Student: The target is a Fido domain-containing protein from Burkholderiales: MNLFCVEPDALLLLHEESLGEQGANSGPCDDALLEAALSHPLHLAVARPVDIADVAAAYACGILRYRPFAVGNERVALLAMGLFLYLNDWRLEAPPQEAADVIWQTSAAILDEPGLANWVRSYL
The starting nanobody, numbered sequentially, is: QVQLVESGGGLVQPGGSLRLSCAASGSTFIPLYMGWYRQAPGKQRELVAHISLRGKTTYADSVKGRFTISRDNAKNTVYLQMNSLKPEDTAVYYCNERGVRLDPENFFGFKAYDSWGQGTQVTVSS

Predicted complex (target, then binder):
């Protein structure tokens, strides 16, 4: 598979920037949980044929499942999904409220990982 | 905005070496990937190599074992060491950066920026 991957370093930097100077006091990232979260999309791609939407959803769901950050895991899940799509030459354009809603629904287990993948696919 | 400036191209004999460098300036973006592409006359632009923020490298099959990409994050610079050059390596070489920054008004909360240099000519001829 010749896909660009989202690296933990990118998420750490963006997450720290999103919290500003006060974010340094908001609690640490659990590096082991972050690595586990980012392993999920890689394991999925090895296990069966997947498309770009499946992998994008797996990035978000990995973060939401393992919750490696003290705060802002939903924001990081959205960032990870979007970064993966951008890095692989997809420009997903959806209403901003819709993206927030689907991440919230996924975090609350109302929407499952295949459901999130179908949402991504509908905008590809 | 990000400006990418390539240097190090030139004329070299087969079997020779060149080192390309590309400095990025003016960026508030996180450079997720930096890389080199090339375009020979009459051909499409093709990937030569890219390197991620944490240093993971990918090479085109045609250059594996001969070219080495590296980056200096402190100087915001990417390098391409080209050894054992062949006439088929003749092309204009372009530096590329795939960068992002936070943007709360954007759909995913970030703004992406694909930047390209103007290119540097590499000619391998006897």
């Amino acid at each position: 598979m010749n896909l660009f991957c989202v690296e933990p370093d990118a998420l750490l930097l963006l997450h720290e920037e999103s919290l500003g100077e006060q974010g340094a006091n908001s609690g640490p990232c659990d590096d082991a949980l972050l690595e586990a979260a980012l392993s999920h999309p890689l394991h999925l791609a090895v296990a069966r044929p997947v498309d770009i939407a499946d992998v994008a959803a797996a990035y978000a769901c990995g973060i939401l499942r393992y919750r490696p950050f003290a705060v802002g895991n939903e924001r990081v899940a959205l960032l990870a999904m979007g970064l993966f799509l951008y890095l692989n030459d997809w420009r997903l354009e959806a209403p901003p409220q819709e993206a927030a809603d689907v991440i919230w629904q996924t975090s609350a287990a109302i929407l499952d990982e295949p459901g999130l993948a179908n949402w991504v696919r509908s905008y590809l | 905005q990000v400006q990418l400036v390539e240097s190090g191209g030139g004329l070299v004999q087969p079997g020779g070496s060149l080192r390309l460098s590309c400095a990025a300036s003016g960026s508030t973006f996180i450079p997720l990937y930096m890389g080199w592409y090339r375009q020979a006359p009459g051909k499409q632009r093709e990937l030569v190599a890219h390197i991620s923020l944490r240093g993971k490298t990918t090479y085109a099959d045609s250059v594996k074992g001969r070219f080495t990409i590296s980056r200096d994050n402190a100087k915001n610079t990417v390098y391409l060491q080209m050894n054992s050059l062949k006439p088929e390596d003749t092309a204009v070489y372009y530096c590329n950066e795939r960068g992002v920054r936070l943007d709360p008004e954007n759909f995913f909360g970030f703004k992406a920026y694909d930047s390209w240099g103007q290119g540097t000519q590499v000619t391998v001829s006897s």
Where do they meet?

Tutor: All structures and outcomes here are computed, not measured. The binder's CDR3 covers a largely hydrophobic helical surface around target L79, G82 and Y86. CDR1 lies against target F4, L13 and L87, while CDR2 meets the acidic E7, D9 and E35.

Student: The first candidate combines I30Y and F107Y. Binder I30 touches target L13 and L14; F107 lies along target L92 to A99. Is predicted binding worse?

Tutor: No, about equal, so the start remains the incumbent. Y30 trades L14 for a hydrogen bond to E17, and Y107 bonds to L92's backbone but packs less. Gains and losses may cancel.

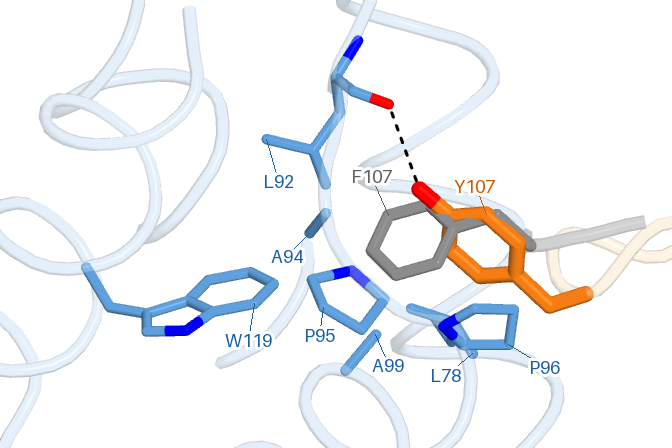
F107Y near target L92, P96 and A99, with the old side chain gray, the new orange and target residues blue. Each close-up shows one of several predicted models, with close polar atoms joined by dashes; the text goes by what most predictions agree on, which may be fewer bonds.

Student: Binder L102, in CDR3, touches target L14, E17, S18 and L79. Is modelled binding better after L102Y?

Tutor: Better, yes, making this the incumbent. Y102 packs against E17, S18 and R75, and its backbone hydrogen-bonds to E17. Binder R101 also pairs with E17. A polar-tipped ring probably suits this charged rim.

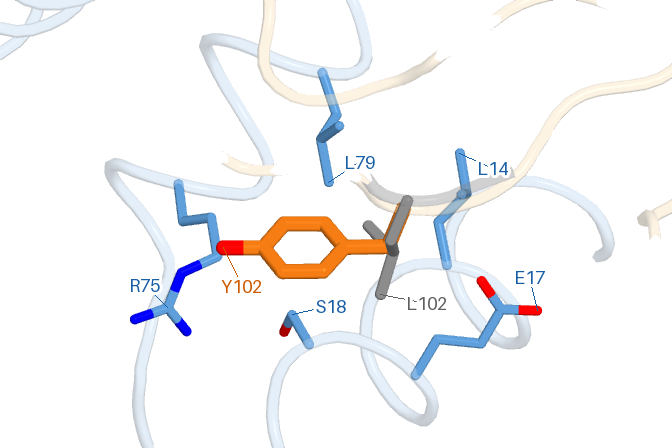
L102Y with target E17, S18 and R75.

Student: Binder L32 touches target A10 and L87, S52 hydrogen-bonds to E7, and G109 grazes L79. What do L32W, S52T and G109I do to predicted affinity?

Tutor: They reduce it sharply. The binder shifts, W32 lies across E7 to L13, T52 loses the E7 bond, and I109 finds no stable contact. Added bulk may spoil the fit.

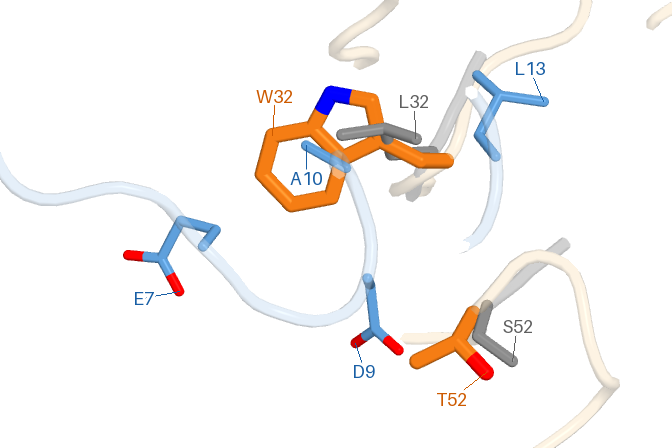
L32W and S52T near target E7, D9 and A10, with the old binder overlaid on the new pose.

Student: Binder I30 sits on target L13 and L14; Y33 touches F4 and L87 and bonds to C5's backbone. Do I30D and Y33I change the modelled hold?

Tutor: Yes, it weakens greatly. D30 loses both leucines, and I33 keeps only L87. A carboxylate probably suits that greasy patch poorly, though either edit could be responsible.

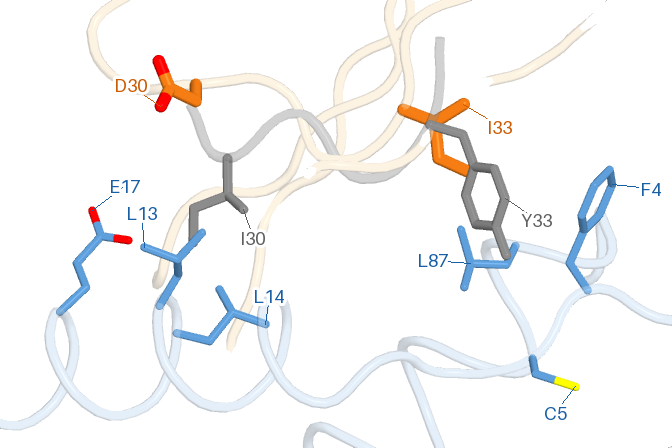
Y33I and I30D near target F4, L13, L14 and L87.

Student: Would Y33F with A112L, where the binder's alanine touches target Y86, be expected to bind less well than the incumbent?

Tutor: Yes, much less. F33 keeps its packing but lacks the hydroxyl for C5. L112 still meets Y86, while binder V100 and D114 lose it, suggesting crowding. The two effects can't be separated.

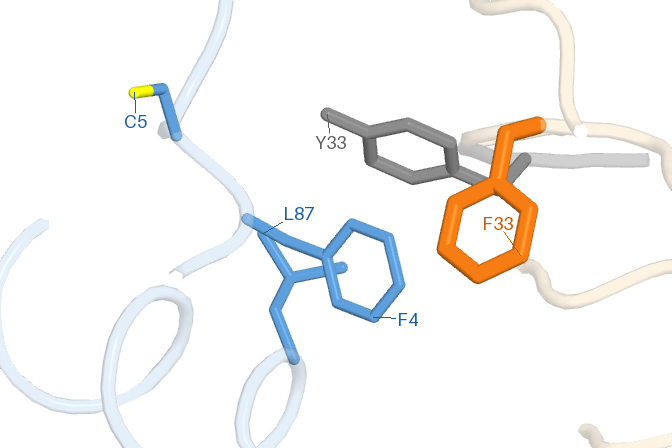
Y33F with target F4, C5 and L87.

Student: Next come K56S, F107N and Y113L. Binder K56 brushes target C5 and E7, F107 covers L92 to A94, A99 and W119, and Y113 brushes Y86. Is predicted binding worse?

Tutor: No, better, and all three carry forward. N107 swaps packing for a hydrogen bond to L92's backbone, while S56 and L113 remain marginal. The target's loop may welcome polar partners, but no edit is isolated.

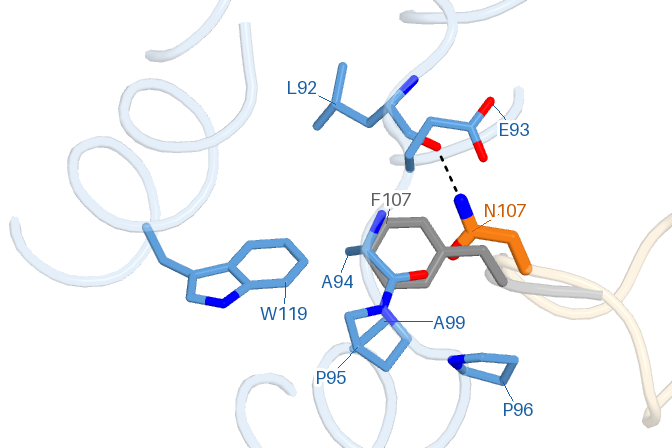
F107N with target L92, E93 and A94.

Student: Binder Y33 now just packs against target F4 and L87, and N107 holds L92's backbone. Is computed binding better after Y33H and N107E?

Tutor: Better, yes, so both join the incumbent. H33 retains that packing, and E107 hydrogen-bonds to the backbone of E93 and A94. Its carboxylate plausibly suits exposed backbone amides, though H33 may contribute.

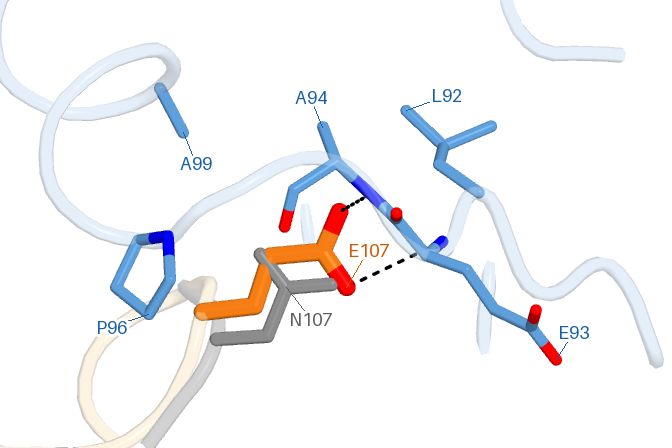
N107E with target L92, E93 and A94.

Student: Binder I30, E107 and A112 meet the target's two leucines, that loop and Y86, respectively. What do I30T, E107F and A112S do to predicted affinity?

Tutor: They reduce it. T30 loses L14, F107 exchanges backbone bonds for packing, and S112 still touches Y86. Either loss could matter.

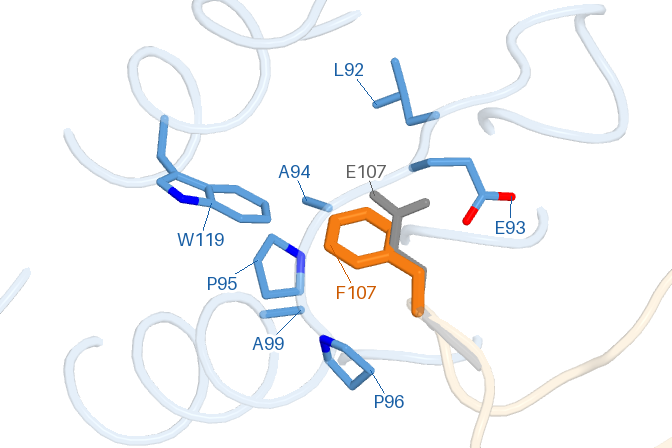
E107F with target L92, A94, A99 and W119.

Student: Binder L53 touches target D9, Y102 grips E17, S18 and R75, and F108 nestles among L78, M81, G82, L85, L92 and A99. Do L53Q, Y102L and F108D alter the modelled hold?

Tutor: Yes, it falls steeply. Q53 leaves D9, L102 loses R75, and D108 abandons the pocket for a salt bridge with R91. Emptying a hydrophobic pocket is probably costly, though all three edits shed contacts.

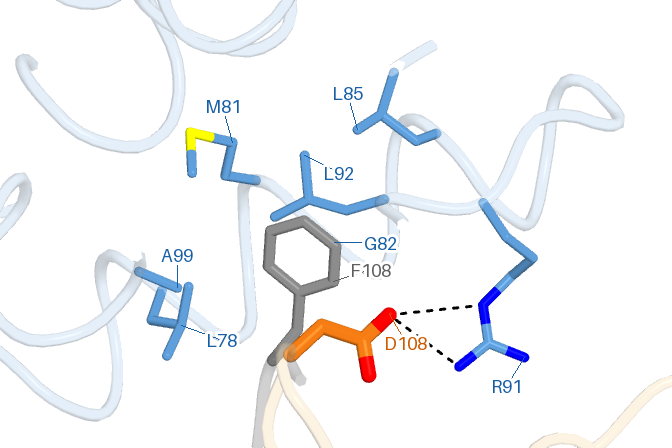
F108D with target L78, L85, R91 and L92.

Student: Binder E107 bonds to the backbone of target E93 and A94. Would E107R be expected to bind less well?

Tutor: No, about as well, and the incumbent stays. R107 bonds to the backbone of L92 and A94 and forms a salt bridge with E93. Reaching the backbone seems to matter more than charge.

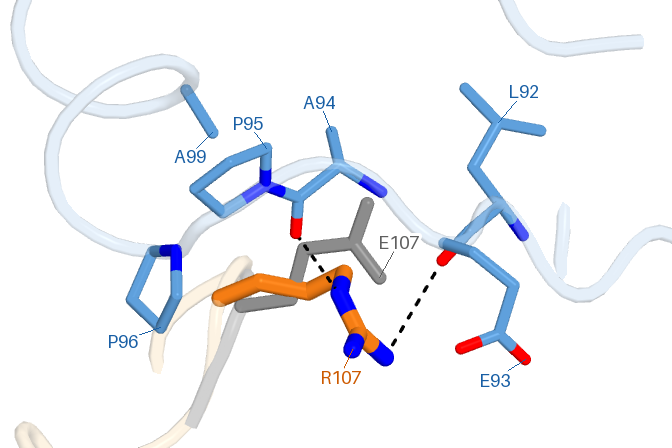
E107R with target L92, E93 and A94.

Student: Binder R101 skims target L14 and E17, Y102 holds the rim, and E107 the loop. Is predicted binding worse with R101M, Y102Q and E107H?

Tutor: Yes, far worse. M101 only skims L14, Q102 keeps just S18, and H107 has no lasting contact. Loosening two CDR3 anchors together likely explains it.

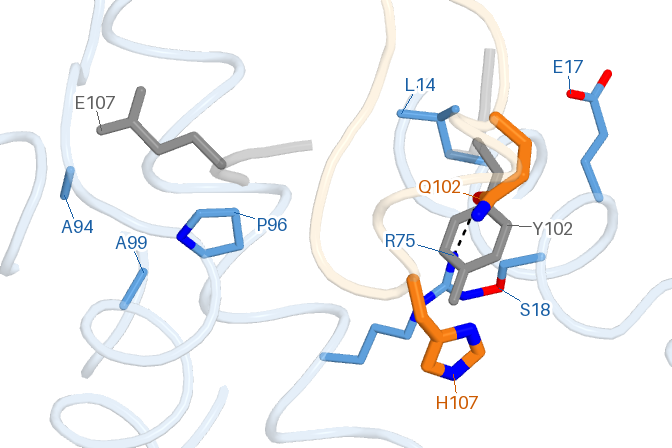
Y102Q and E107H near target E17, S18, R75 and A94.

Student: Binder F108 fills the pocket around target G82. Is modelled binding better after F108I?

Tutor: No, it's worse. I108 keeps L78, G82 and L92 but misses M81, L85 and A99. Hydrophobicity alone seems insufficient without the ring's size and shape.

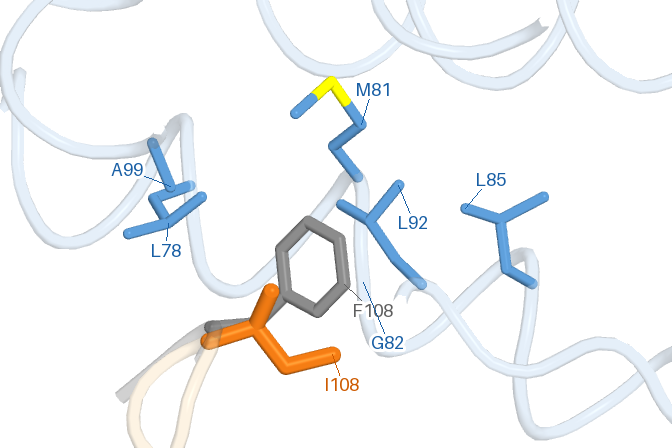
F108I with target L78, M81, G82 and L85.

Student: Binder G109 hardly contacts target L78 and L79. What does G109S do to predicted affinity?

Tutor: It reduces it. S109 only grazes L79, while Y102 loses its hydrogen bond to R75 and E107 loses A94, despite gaining a salt bridge with R75. Glycine may permit a backbone shape that positions both.

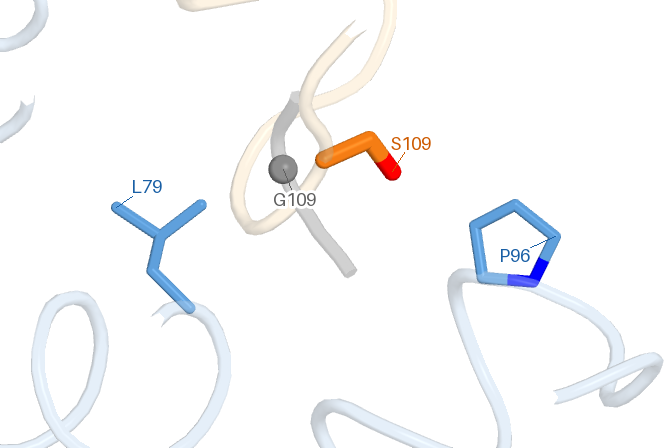
G109S with target L79 and P96.

Student: Binder L32 touches target A10 and L87, and Y102 holds E17, S18 and R75. Do L32Y and Y102Q change the computed hold?

Tutor: Yes, it drops markedly. Y32 keeps the same partners, but Q102 loses R75, and binder R98 leaves Y86. The missing ring at 102, extra bulk at 32, or both may be responsible.

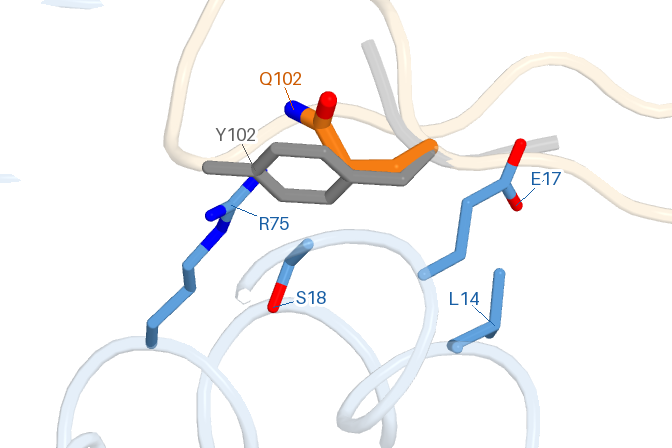
Y102Q with target E17, S18 and R75.

Student: Binder R98 bonds to target Y86's backbone and pairs with D89, while E107 holds the loop. Would R98F with E107W be expected to bind less well?

Tutor: Yes, far less. F98 packs against Y86 and L87 without either polar link. W107 packs broadly and bonds to L92's backbone instead. Added packing apparently cannot replace the lost polar interactions.

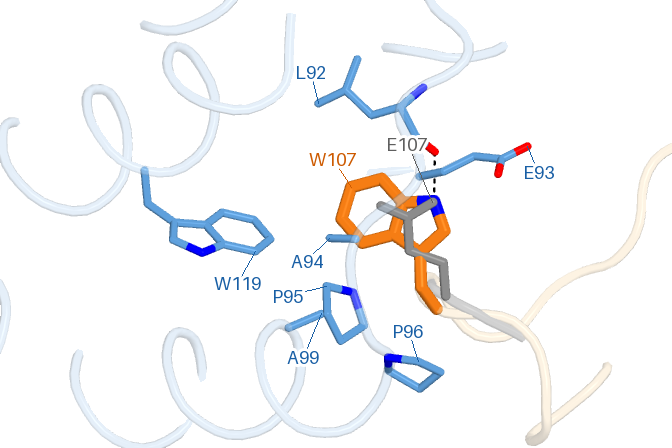
E107W with target L92, E93, A94 and W119.

Student: Binder L53 rests against target D9. Is predicted binding worse with L53N?

Tutor: Yes, worse. N53 leaves D9 and merely brushes E7, while binder L32 loses A10. Leucine's packing seems useful even beside an acid.

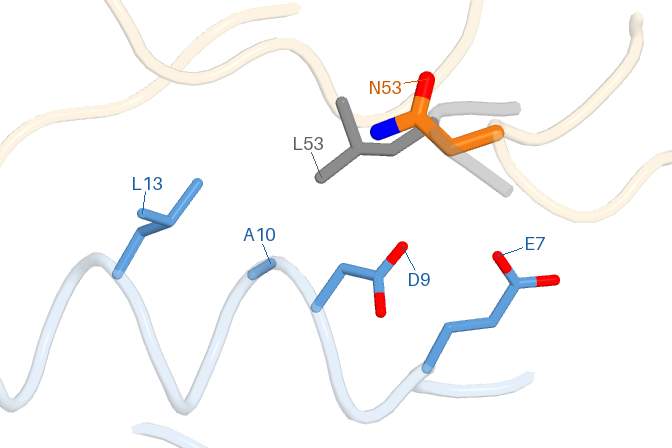
L53N with target E7, D9 and A10.

Student: Which design is best overall?

Tutor: The incumbent, with Y33H, K56S, L102Y, F107E and Y113L. It has a confidently modelled interface and is predicted to bind far better than the start: QVQLVESGGGLVQPGGSLRLSCAASGSTFIPLHMGWYRQAPGKQRELVAHISLRGSTTYADSVKGRFTISRDNAKNTVYLQMNSLKPEDTAVYYCNERGVRYDPENEFGFKALDSWGQGTQVTVSS

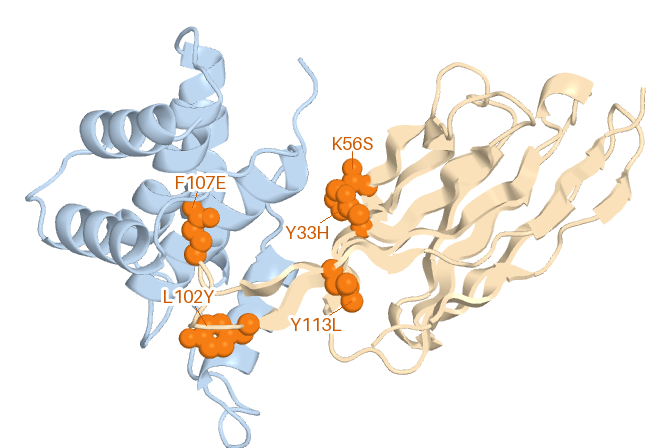
The final complex, with the target pale blue, the binder pale orange and changed side chains as orange spheres.

Student: What does this target want from a binder?

Tutor: The predictions favor a hydrophobic core with polar anchors around it. Single edits support phenylalanine at binder 108 for the pocket, tyrosine at 102 for the rim, glycine at 109 and leucine at 53. At 107, glutamate and arginine serve about equally, both reaching the target's loop backbone.

Combined edits suggest keeping I30 on the target's leucines and R98 beside D89, and avoiding extra bulk at 32 and 112. Binder V100 and F110 on the helix and R54 against the acidic patch also carry contacts, but are untested. Above all, the predictions disfavor shrinking the side chain at 108 or giving up the polar anchors.